The target was the soluble copper chaperone CopA(Z), an isoform of the copper-exporting P-type ATPase of Enterobacterales.

Target sequence: MSQTIDLTLDGLSCGHCVKRVKESLEQRPDVEQADVSITEAHVTGTASAEQLIETIKQAGYDASVSHPKG

Starting antibody Fv, numbered sequentially along each chain: VH: QVQLKESGPGLVAPSQSLSITCTVSGFSLTSYLIHWVRQPPGKGLEWLGVIYLFGSTTYNSALMSRLSINRDNSKSQVFLKLNSLQTDDTAIYYCARANDDDYVPLHYWGQGTLVTVSA VL: DIQMTQSPASLSASVGETVTITCRASENIDGELAWYQHKQGKSPQLLVYNADNLAEGVPSRFSGSGSGTQFSLKINSLQPEDFGSYYCQHYYDEIQTFGGGTKLEIK

This is the structural model for those sequences.
């Protein structure tokens, strides 16, 4: 079932960093769309949060699931 | 309202260390990167480094052996430390933040604090 | 590290003139470039981001252009408040350098 997962990103401060992460995520067959900034990623598809975070780590960065402020 | 304010020692002797505090308000350090920039008198802007959301850092290549950036999220403070000071470290020091979410360039700046390194 | 070469280093112009400042990157930075205005005694002010997007509140007489390695800031119909220093900065890679600056003075 397709869903959007919100991630907080770490280690990005540049445009090339954003492109690298977006490309790595969108290369996954279980990712439909990735909206990436220097601080956040909003990823739509069927991949799990753990799979997305691992992809980001393999690209050289870090990520965690975003915590909503309640 | 987003605000940043630098507080530094004013005058420091060579070979000692410089410590500057950037106190922020109107946002959380867990959501925005903080950059440091300086301007020596009569010279241009020099990027010093950045602290990321999880506390890691990247520094200017020429200064990385002497420079460290740390923070205390609960106090909304970011700290710049520069060791082994030389007179050419005299500058106005700024902390800065990008605009909201997707802006990378530095939109919010502190007022700056002058640090003079003199014997 | 990517070097930013900014020219001219200084420029004299009269109110009402149009000026152009250029910035060259030592390697491709796509459009990841900002322009700042810095007046004596003030904090730097963002003018343009992503090469050609005007920052909020910046007068429309400012415009940016370029991509790859060549970039320009154009200021149409100079006003007295436009005199000061201008800097480009790339943010293509993690180490983000400024150009050397252009001092714009009244003629």
């Amino acid at each position: 079932m397709s869903q959007t997962i919100d991630l907080t990103l770490d280690g990005l401060s540049c445009g090339h960093c954003v492109k690298r992460v977006k490309e790595s995520l969108e290369q996954r067959p279980d990712v439909e769309q990735a909206d990436v900034s220097i601080t956040e990623a909003h990823v739509t598809g069927t991949a799990s949060a753990e799979q997305l975070i691992e992809t980001i780590k393999q690209a050289g960065y870090d990520a965690s699931v975003s915590h909503p402020k309640g | 309202q987003v605000q940043l304010k630098e507080s530094g020692p004013g005058l420091v002797a060579p070979s000692q260390s410089l410590s500057i505090t950037c106190t922020v308000s109107g946002f959380s350090l867990t959501s925005y990167l903080i950059h440091w920039v300086r301007q020596p008198p009569g010279k241009g802007l020099e990027w010093l480094g950045v602290i990321y959301l999880f506390g890691s850092t990247t520094y200017n290549s020429a200064l990385m052996s002497r420079l460290s950036i740390n923070r205390d999220n609960s106090k909304s403070q970011v700290f710049l430390k520069l060791n082994s000071l030389q007179t050419d470290d005299t500058a106005i020091y700024y902390c800065a933040r990008a605009n909201d979410d997707d802006y990378v360039p530095l939109h919010y700046w502190g007022q700056g604090t002058l640090v003079t390194v003199s014997a | 590290d990517i070097q930013m070469t900014q020219s001219p280093a200084s420029l004299s112009a009269s109110v009402g003139e149009t000026v152009t400042i250029t910035c060259r990157a030592s390697e491709n930075i796509d459009g990841e470039l900002a322009w700042y205005q810095h007046k004596q005694g003030k904090s730097p002010q963002l003018l343009v981001y992503n090469a050609d997007n005007l920052a909020e509140g910046v007068p429309s007489r400012f415009s940016g252009s370029g991509s790859g390695t060549q970039f320009s800031l154009k200021i149409n119909s100079l006003q007295p408040e436009d005199f000061g220093s201008y800097y480009c900065q790339h943010y293509y890679d993690e180490i983000q350098t400024f150009g050397g600056g252009t001092k714009l003075e009244i003629k």

All structures and outcomes here were computed, and none was tested experimentally.

## Trial 1: CDR-H1

Heavy-chain p.Ser31Thr left the complex's predicted stability essentially unchanged. Serine had only grazed target Thr39, and threonine found no lasting contact, suggesting a peripheral position. The starting design remained the template.

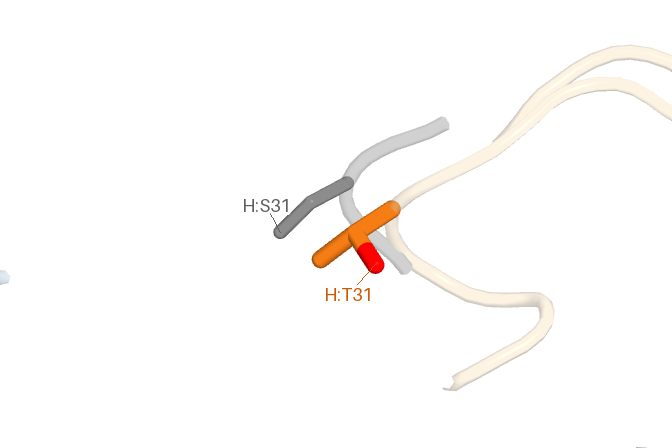
Heavy-chain p.Ser31Thr, with no target residue near enough to draw; close-ups show old side chains gray, new ones orange and target residues blue. The close-ups each come from a single predicted structure, whose polar contacts are dashed; the text follows the consensus of the predictions, so the two can differ.

## Trial 2: CDR-L1 and CDR-L3

Light-chain p.Glu32Phe + p.Glu94Pro was predicted to stabilize the complex greatly. Phe32 kept the glutamate's packing against target Gly15 and extended it to Lys19. Pro94 rested on target Cys14, which Glu94 had only brushed. Nonpolar rings plausibly suited this surface better than carboxylates, which are costly to bury, although neither edit was tried alone. Both entered the template.

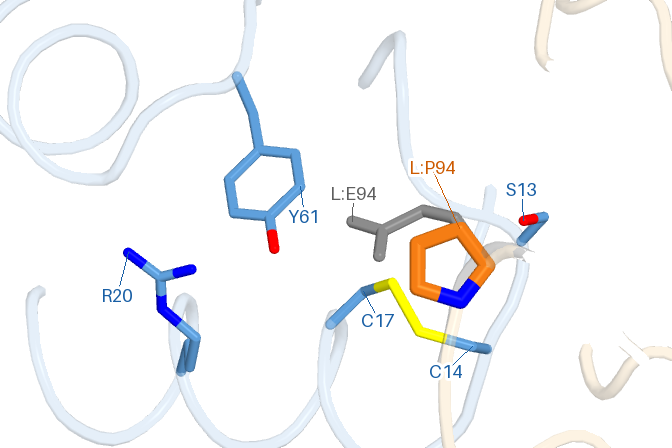
Light-chain p.Glu94Pro with target Ser13, Cys14, Cys17, Arg20 and Tyr61.

## Trial 3: CDR-H3

Heavy-chain p.Val104Pro outperformed the template in silico. Valine had no stable contact in that template, whereas proline packed against target Ser13, Cys14 and Ile38. Nearby, heavy-chain Asp102 gained a backbone hydrogen bond with target Ile38 and packing on Thr39. Proline restricts backbone motion, so it may have positioned the loop as well as filling space. The edit was carried forward.

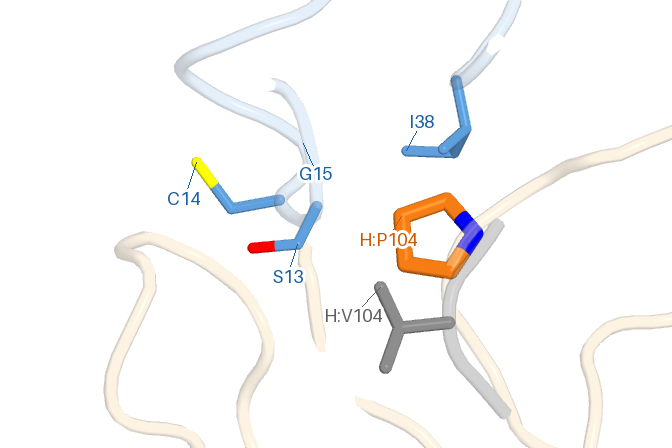
Heavy-chain p.Val104Pro with target Ser13, Cys14, Gly15 and Ile38.

## Trial 4: CDR-H1 and CDR-L3

Heavy-chain p.Ser31Thr + p.Leu33Asp + light-chain p.Tyr92Trp underperformed badly in silico and was discarded. Heavy-chain Thr31 stayed peripheral, and light-chain Trp92 reproduced tyrosine's contacts with target His16. Heavy-chain Asp33, however, lost leucine's packing on target Ser13 and Ile38. Placing a charge beside that isoleucine was the likeliest cost, though it was not isolated.

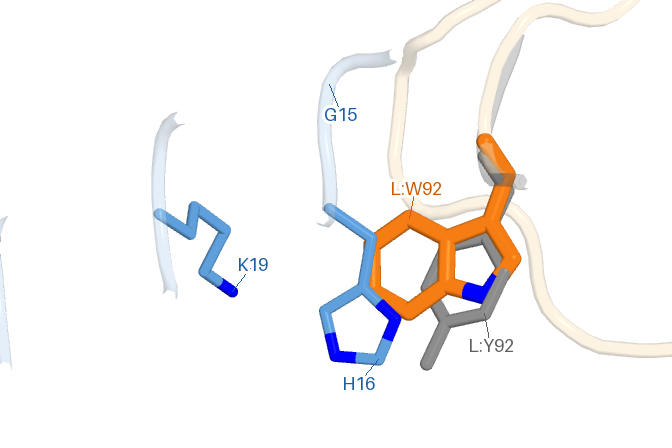
Light-chain p.Tyr92Trp with target Gly15, His16 and Lys19.

## Trial 5: the heavy-chain loops

Heavy-chain p.Ser31Gly + p.Phe54Tyr + p.Pro104Arg was predicted to destabilize the complex severely, so the template stood. Gly31 remained marginal, while Tyr54 kept its contacts with target Asp10 and added a hydrogen bond to Ser64. Arg104 lost all of proline's packing, and heavy-chain Asp102 lost hydrogen bonds to target Ser37 and Ile38. A long, charged side chain probably fitted poorly where the compact ring had sat.

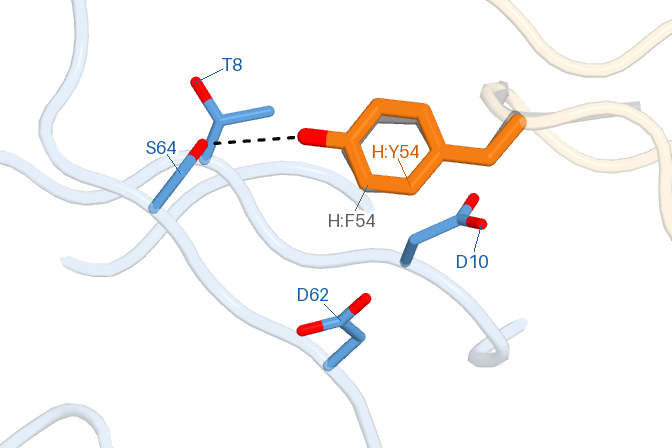
Heavy-chain p.Phe54Tyr with target Thr8, Asp10, Asp62 and Ser64.

## Trial 6: CDR-H3

In silico, heavy-chain p.Asp102Tyr underperformed and was not kept. Aspartate had hydrogen-bonded to target Ser37, Ile38 and Thr39, engaging both hydroxyls and backbone. Tyrosine merely packed on Ser37, apparently too little to replace that polar network.

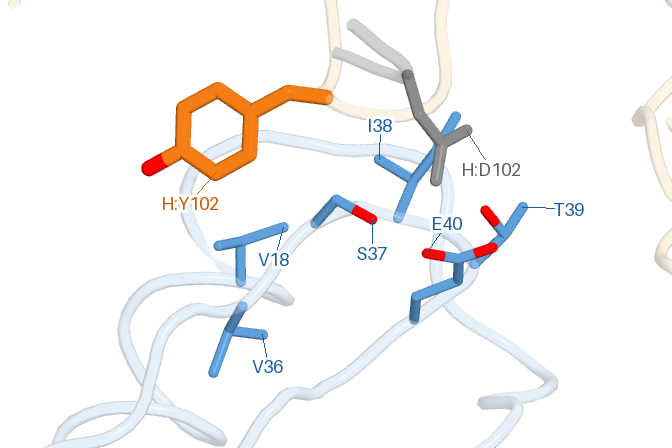
Heavy-chain p.Asp102Tyr with target Val18, Val36, Ser37, Ile38, Thr39 and Glu40.

## Trial 7: CDR-H2

Heavy-chain p.Tyr52Gln brought a large predicted destabilization and was rejected. Tyrosine had covered target Gly11, Leu12 and Ser13 and hydrogen-bonded to Ser13. Glutamine packed and hydrogen-bonded only at Gly11, and heavy-chain Asp102 also lost contacts. This target loop seemed to need a broad ring with a polar tip.

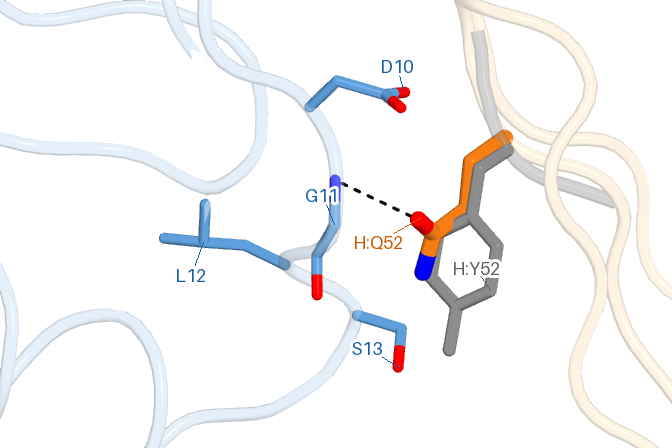
Heavy-chain p.Tyr52Gln with target Asp10, Gly11, Leu12 and Ser13.

## Trial 8: CDR-H3

Heavy-chain p.Asp101Ser + p.Asp102Tyr performed on a par with the template in silico and was not adopted. Asp101 had scarcely reached target Ser37, but Ser101 hydrogen-bonded to it and took over the backbone bond with Ile38 from position 102. Tyr102 packed on target Asp35 and Ser37, hydrogen-bonding to Asp35. Serine thus offset the penalty of trial 6, probably by restoring the polar anchor one residue earlier.

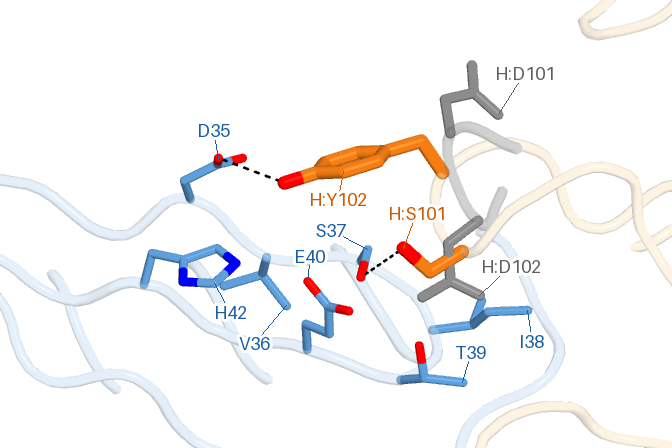
Heavy-chain p.Asp101Ser + p.Asp102Tyr with target Asp35 through Glu40 and His42.

## Trial 9: CDR-H2, CDR-H3 and CDR-L1

Heavy-chain p.Tyr52Thr + p.Asp102Ser + light-chain p.Asp30Trp fell far below the template in silico and was dropped. Heavy-chain Thr52 exchanged the ring's contacts for a hydrogen bond to target Asp10, and Ser102 hardly reached target Ser37 and Ile38. Light-chain Trp30 replaced a salt bridge to target Lys19 with packing. Any of these losses could have contributed.

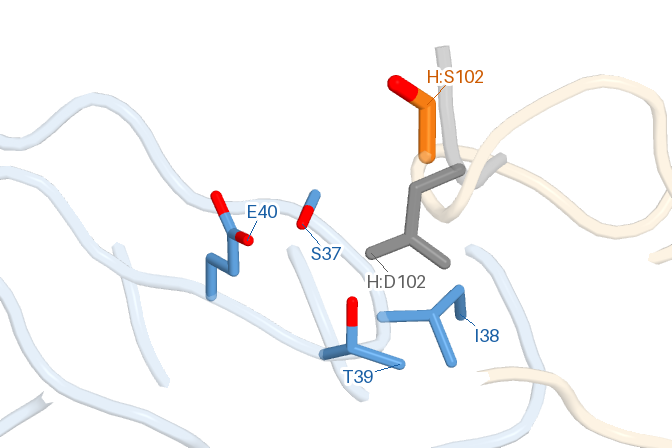
Heavy-chain p.Asp102Ser with target Ser37, Ile38, Thr39 and Glu40.

## Trial 10: CDR-H3

Heavy-chain p.Ala98Thr + p.Asp102Tyr was predicted to destabilize the complex, leaving the template unchanged. Thr98 packed on target Ile38, where alanine had made no steady contact, and Tyr102 lay against target Val18, Val36 and Ser37. The added packing apparently could not replace aspartate's hydrogen bonds.

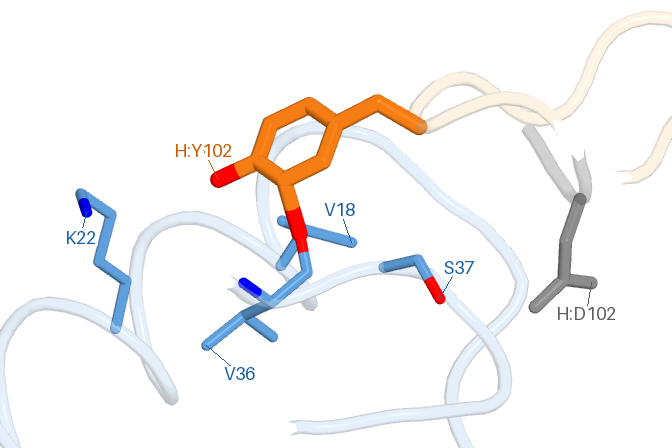
Heavy-chain p.Asp102Tyr with target Val18, Lys22, Val36 and Ser37, the old binder superimposed on the new pose.

## Trial 11: CDR-H3

Heavy-chain p.Asp102Ile underperformed in silico and was set aside. Isoleucine, whose side chain cannot hydrogen-bond, kept no lasting target contact. The result again suggested that target Ser37 through Thr39 needed a polar partner.

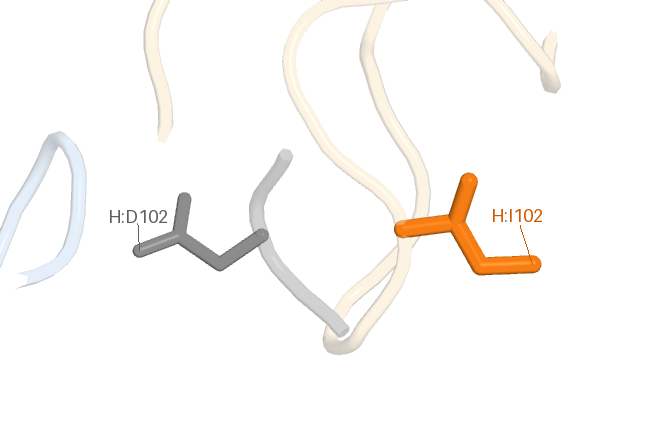
Heavy-chain p.Asp102Ile, the old binder superimposed on the new pose, with no target residue within drawing range.

## Trial 12: CDR-H2 and CDR-L1

A large destabilization was predicted for heavy-chain p.Phe54Met + light-chain p.Asp30Ser + p.Phe32Leu, and none was retained. Heavy-chain Met54 preserved the contacts with target Asp10. Light-chain Ser30 forfeited the salt bridge to target Lys19, while Leu32 held target Gly15 but lost His16, which phenylalanine covered in this template. Contacts also shifted in CDR-H3, so the weakened light-chain grip on the target helix was only one possible cause.

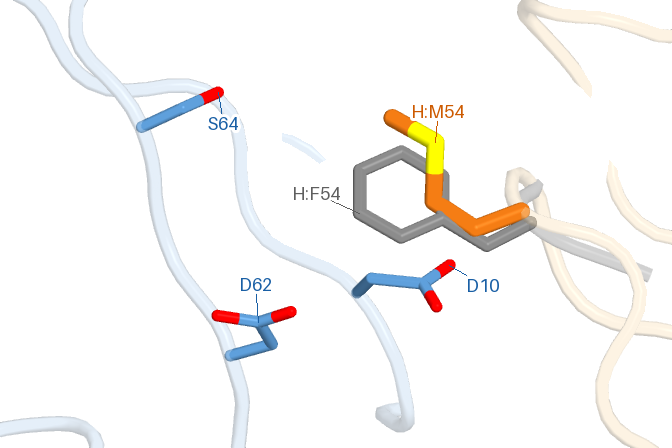
Heavy-chain p.Phe54Met with target Asp10, Asp62 and Ser64.

## Trial 13: CDR-H3 and CDR-L3

Heavy-chain p.Asp102Tyr + light-chain p.Gln96Phe underperformed by a wide margin in silico and was discarded. Heavy-chain Tyr102 made no stable contact. Light-chain Phe96 packed on target Ser13 and Cys14 but lost glutamine's hydrogen bond to the Ser13 backbone. The drop exceeded that of trial 6, implicating phenylalanine, perhaps through its bulk or the missing bond.

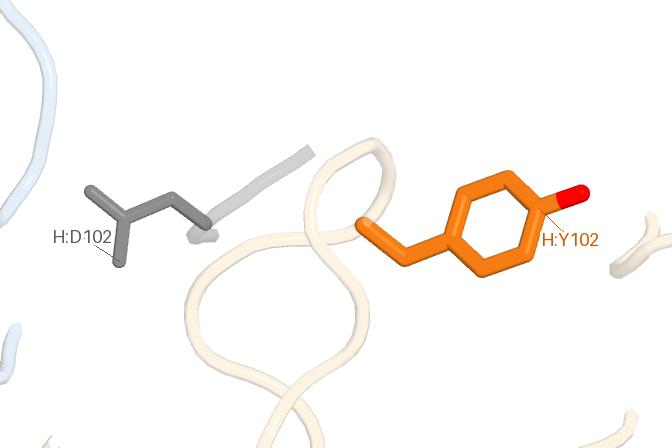
Heavy-chain p.Asp102Tyr, the old binder superimposed on the new pose, with no target residue close enough to show.

## Trial 14: CDR-H2, CDR-L1 and CDR-L3

Heavy-chain p.Tyr52His + light-chain p.Phe32Tyr + p.Gln96Leu was predicted to destabilize the complex and was not kept. Heavy-chain His52 packed on target Gly11 and hydrogen-bonded to the Leu12 backbone but lost Ser13. Light-chain Tyr32 lost target His16, and Leu96 gave up the bond to the Ser13 backbone. Weaker recognition of that serine was a plausible, unisolated cause.

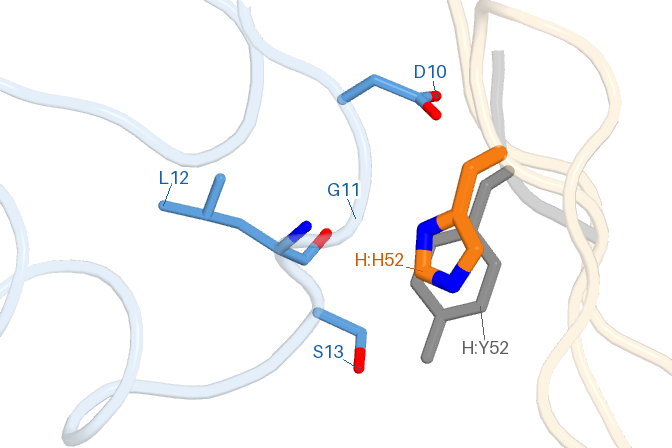
Heavy-chain p.Tyr52His with target Asp10, Gly11, Leu12 and Ser13.

## Trial 15: CDR-H3

Heavy-chain p.Asp101Ser + p.Asp102Tyr + p.Tyr103Ile outperformed the template in silico and replaced it. As in trial 8, Ser101 hydrogen-bonded to target Ser37 and Ile38, and Tyr102 to Asp35. Ser101 now also packed on target Thr39, and light-chain Gln96 gained another bond to target Ser13. Only p.Tyr103Ile distinguished the two trials, so it supplied the advantage in this background. Yet Tyr103 had only skimmed target Gly15 and Ile38, and Ile103 made no steady contact, so its own contacts did not explain the gain.

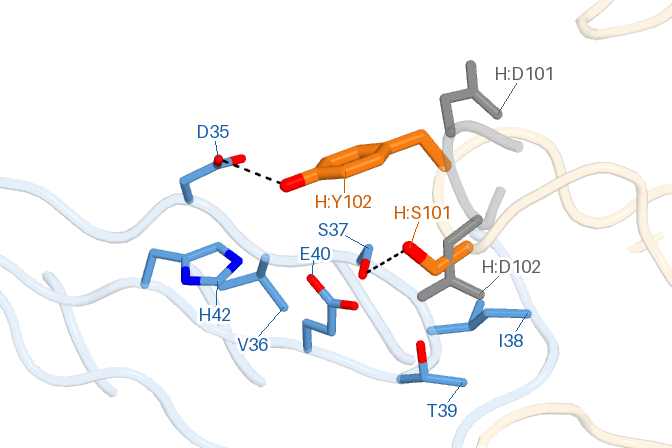
Heavy-chain p.Asp101Ser + p.Asp102Tyr with target Asp35 through Glu40 and His42.

## What the predictions favored

The best design combined heavy-chain p.Asp101Ser + p.Asp102Tyr + p.Tyr103Ile + p.Val104Pro with light-chain p.Glu32Phe + p.Glu94Pro. It far outperformed the start in silico, with a confidently modelled interface.

Final sequence: VH: QVQLKESGPGLVAPSQSLSITCTVSGFSLTSYLIHWVRQPPGKGLEWLGVIYLFGSTTYNSALMSRLSINRDNSKSQVFLKLNSLQTDDTAIYYCARANDSYIPPLHYWGQGTLVTVSA VL: DIQMTQSPASLSASVGETVTITCRASENIDGFLAWYQHKQGKSPQLLVYNADNLAEGVPSRFSGSGSGTQFSLKINSLQPEDFGSYYCQHYYDPIQTFGGGTKLEIK

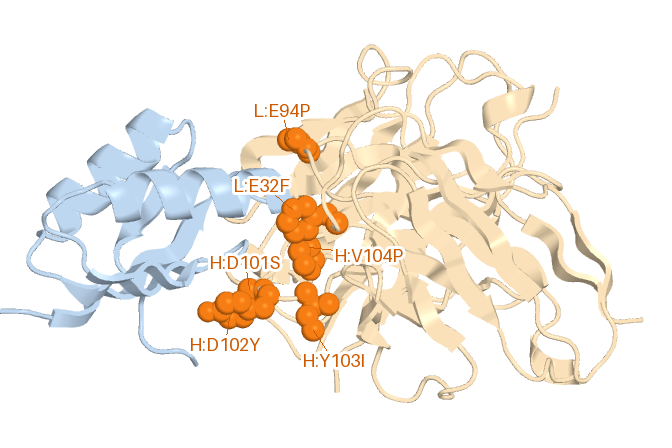
The final complex, with the target pale blue, the binder pale orange and side chains differing from the start as orange spheres.

Along target Asp10 through Cys14, the predictions favored close packing with well-placed hydrogen bonds. Heavy-chain Tyr52 had the clearest support, joined by heavy-chain Leu33 and Phe54 and light-chain Pro94 and Gln96. At the target helix, they favored phenylalanine at light-chain 32 over Gly15 and an acid at light-chain 30 opposite Lys19, although both were changed only in combinations.

Target Ser37 through Thr39 called for a small polar anchor, either heavy-chain Asp102 or Ser101, with compact Pro104 against Ile38. Tyrosine at heavy-chain 102 was tolerated only alongside Ser101, and did best with Ile103. The changes to avoid were shrinking heavy-chain Tyr52, trading the polar anchor for packing alone and, less certainly, charging heavy-chain 33 or 104 or making light-chain 96 hydrophobic.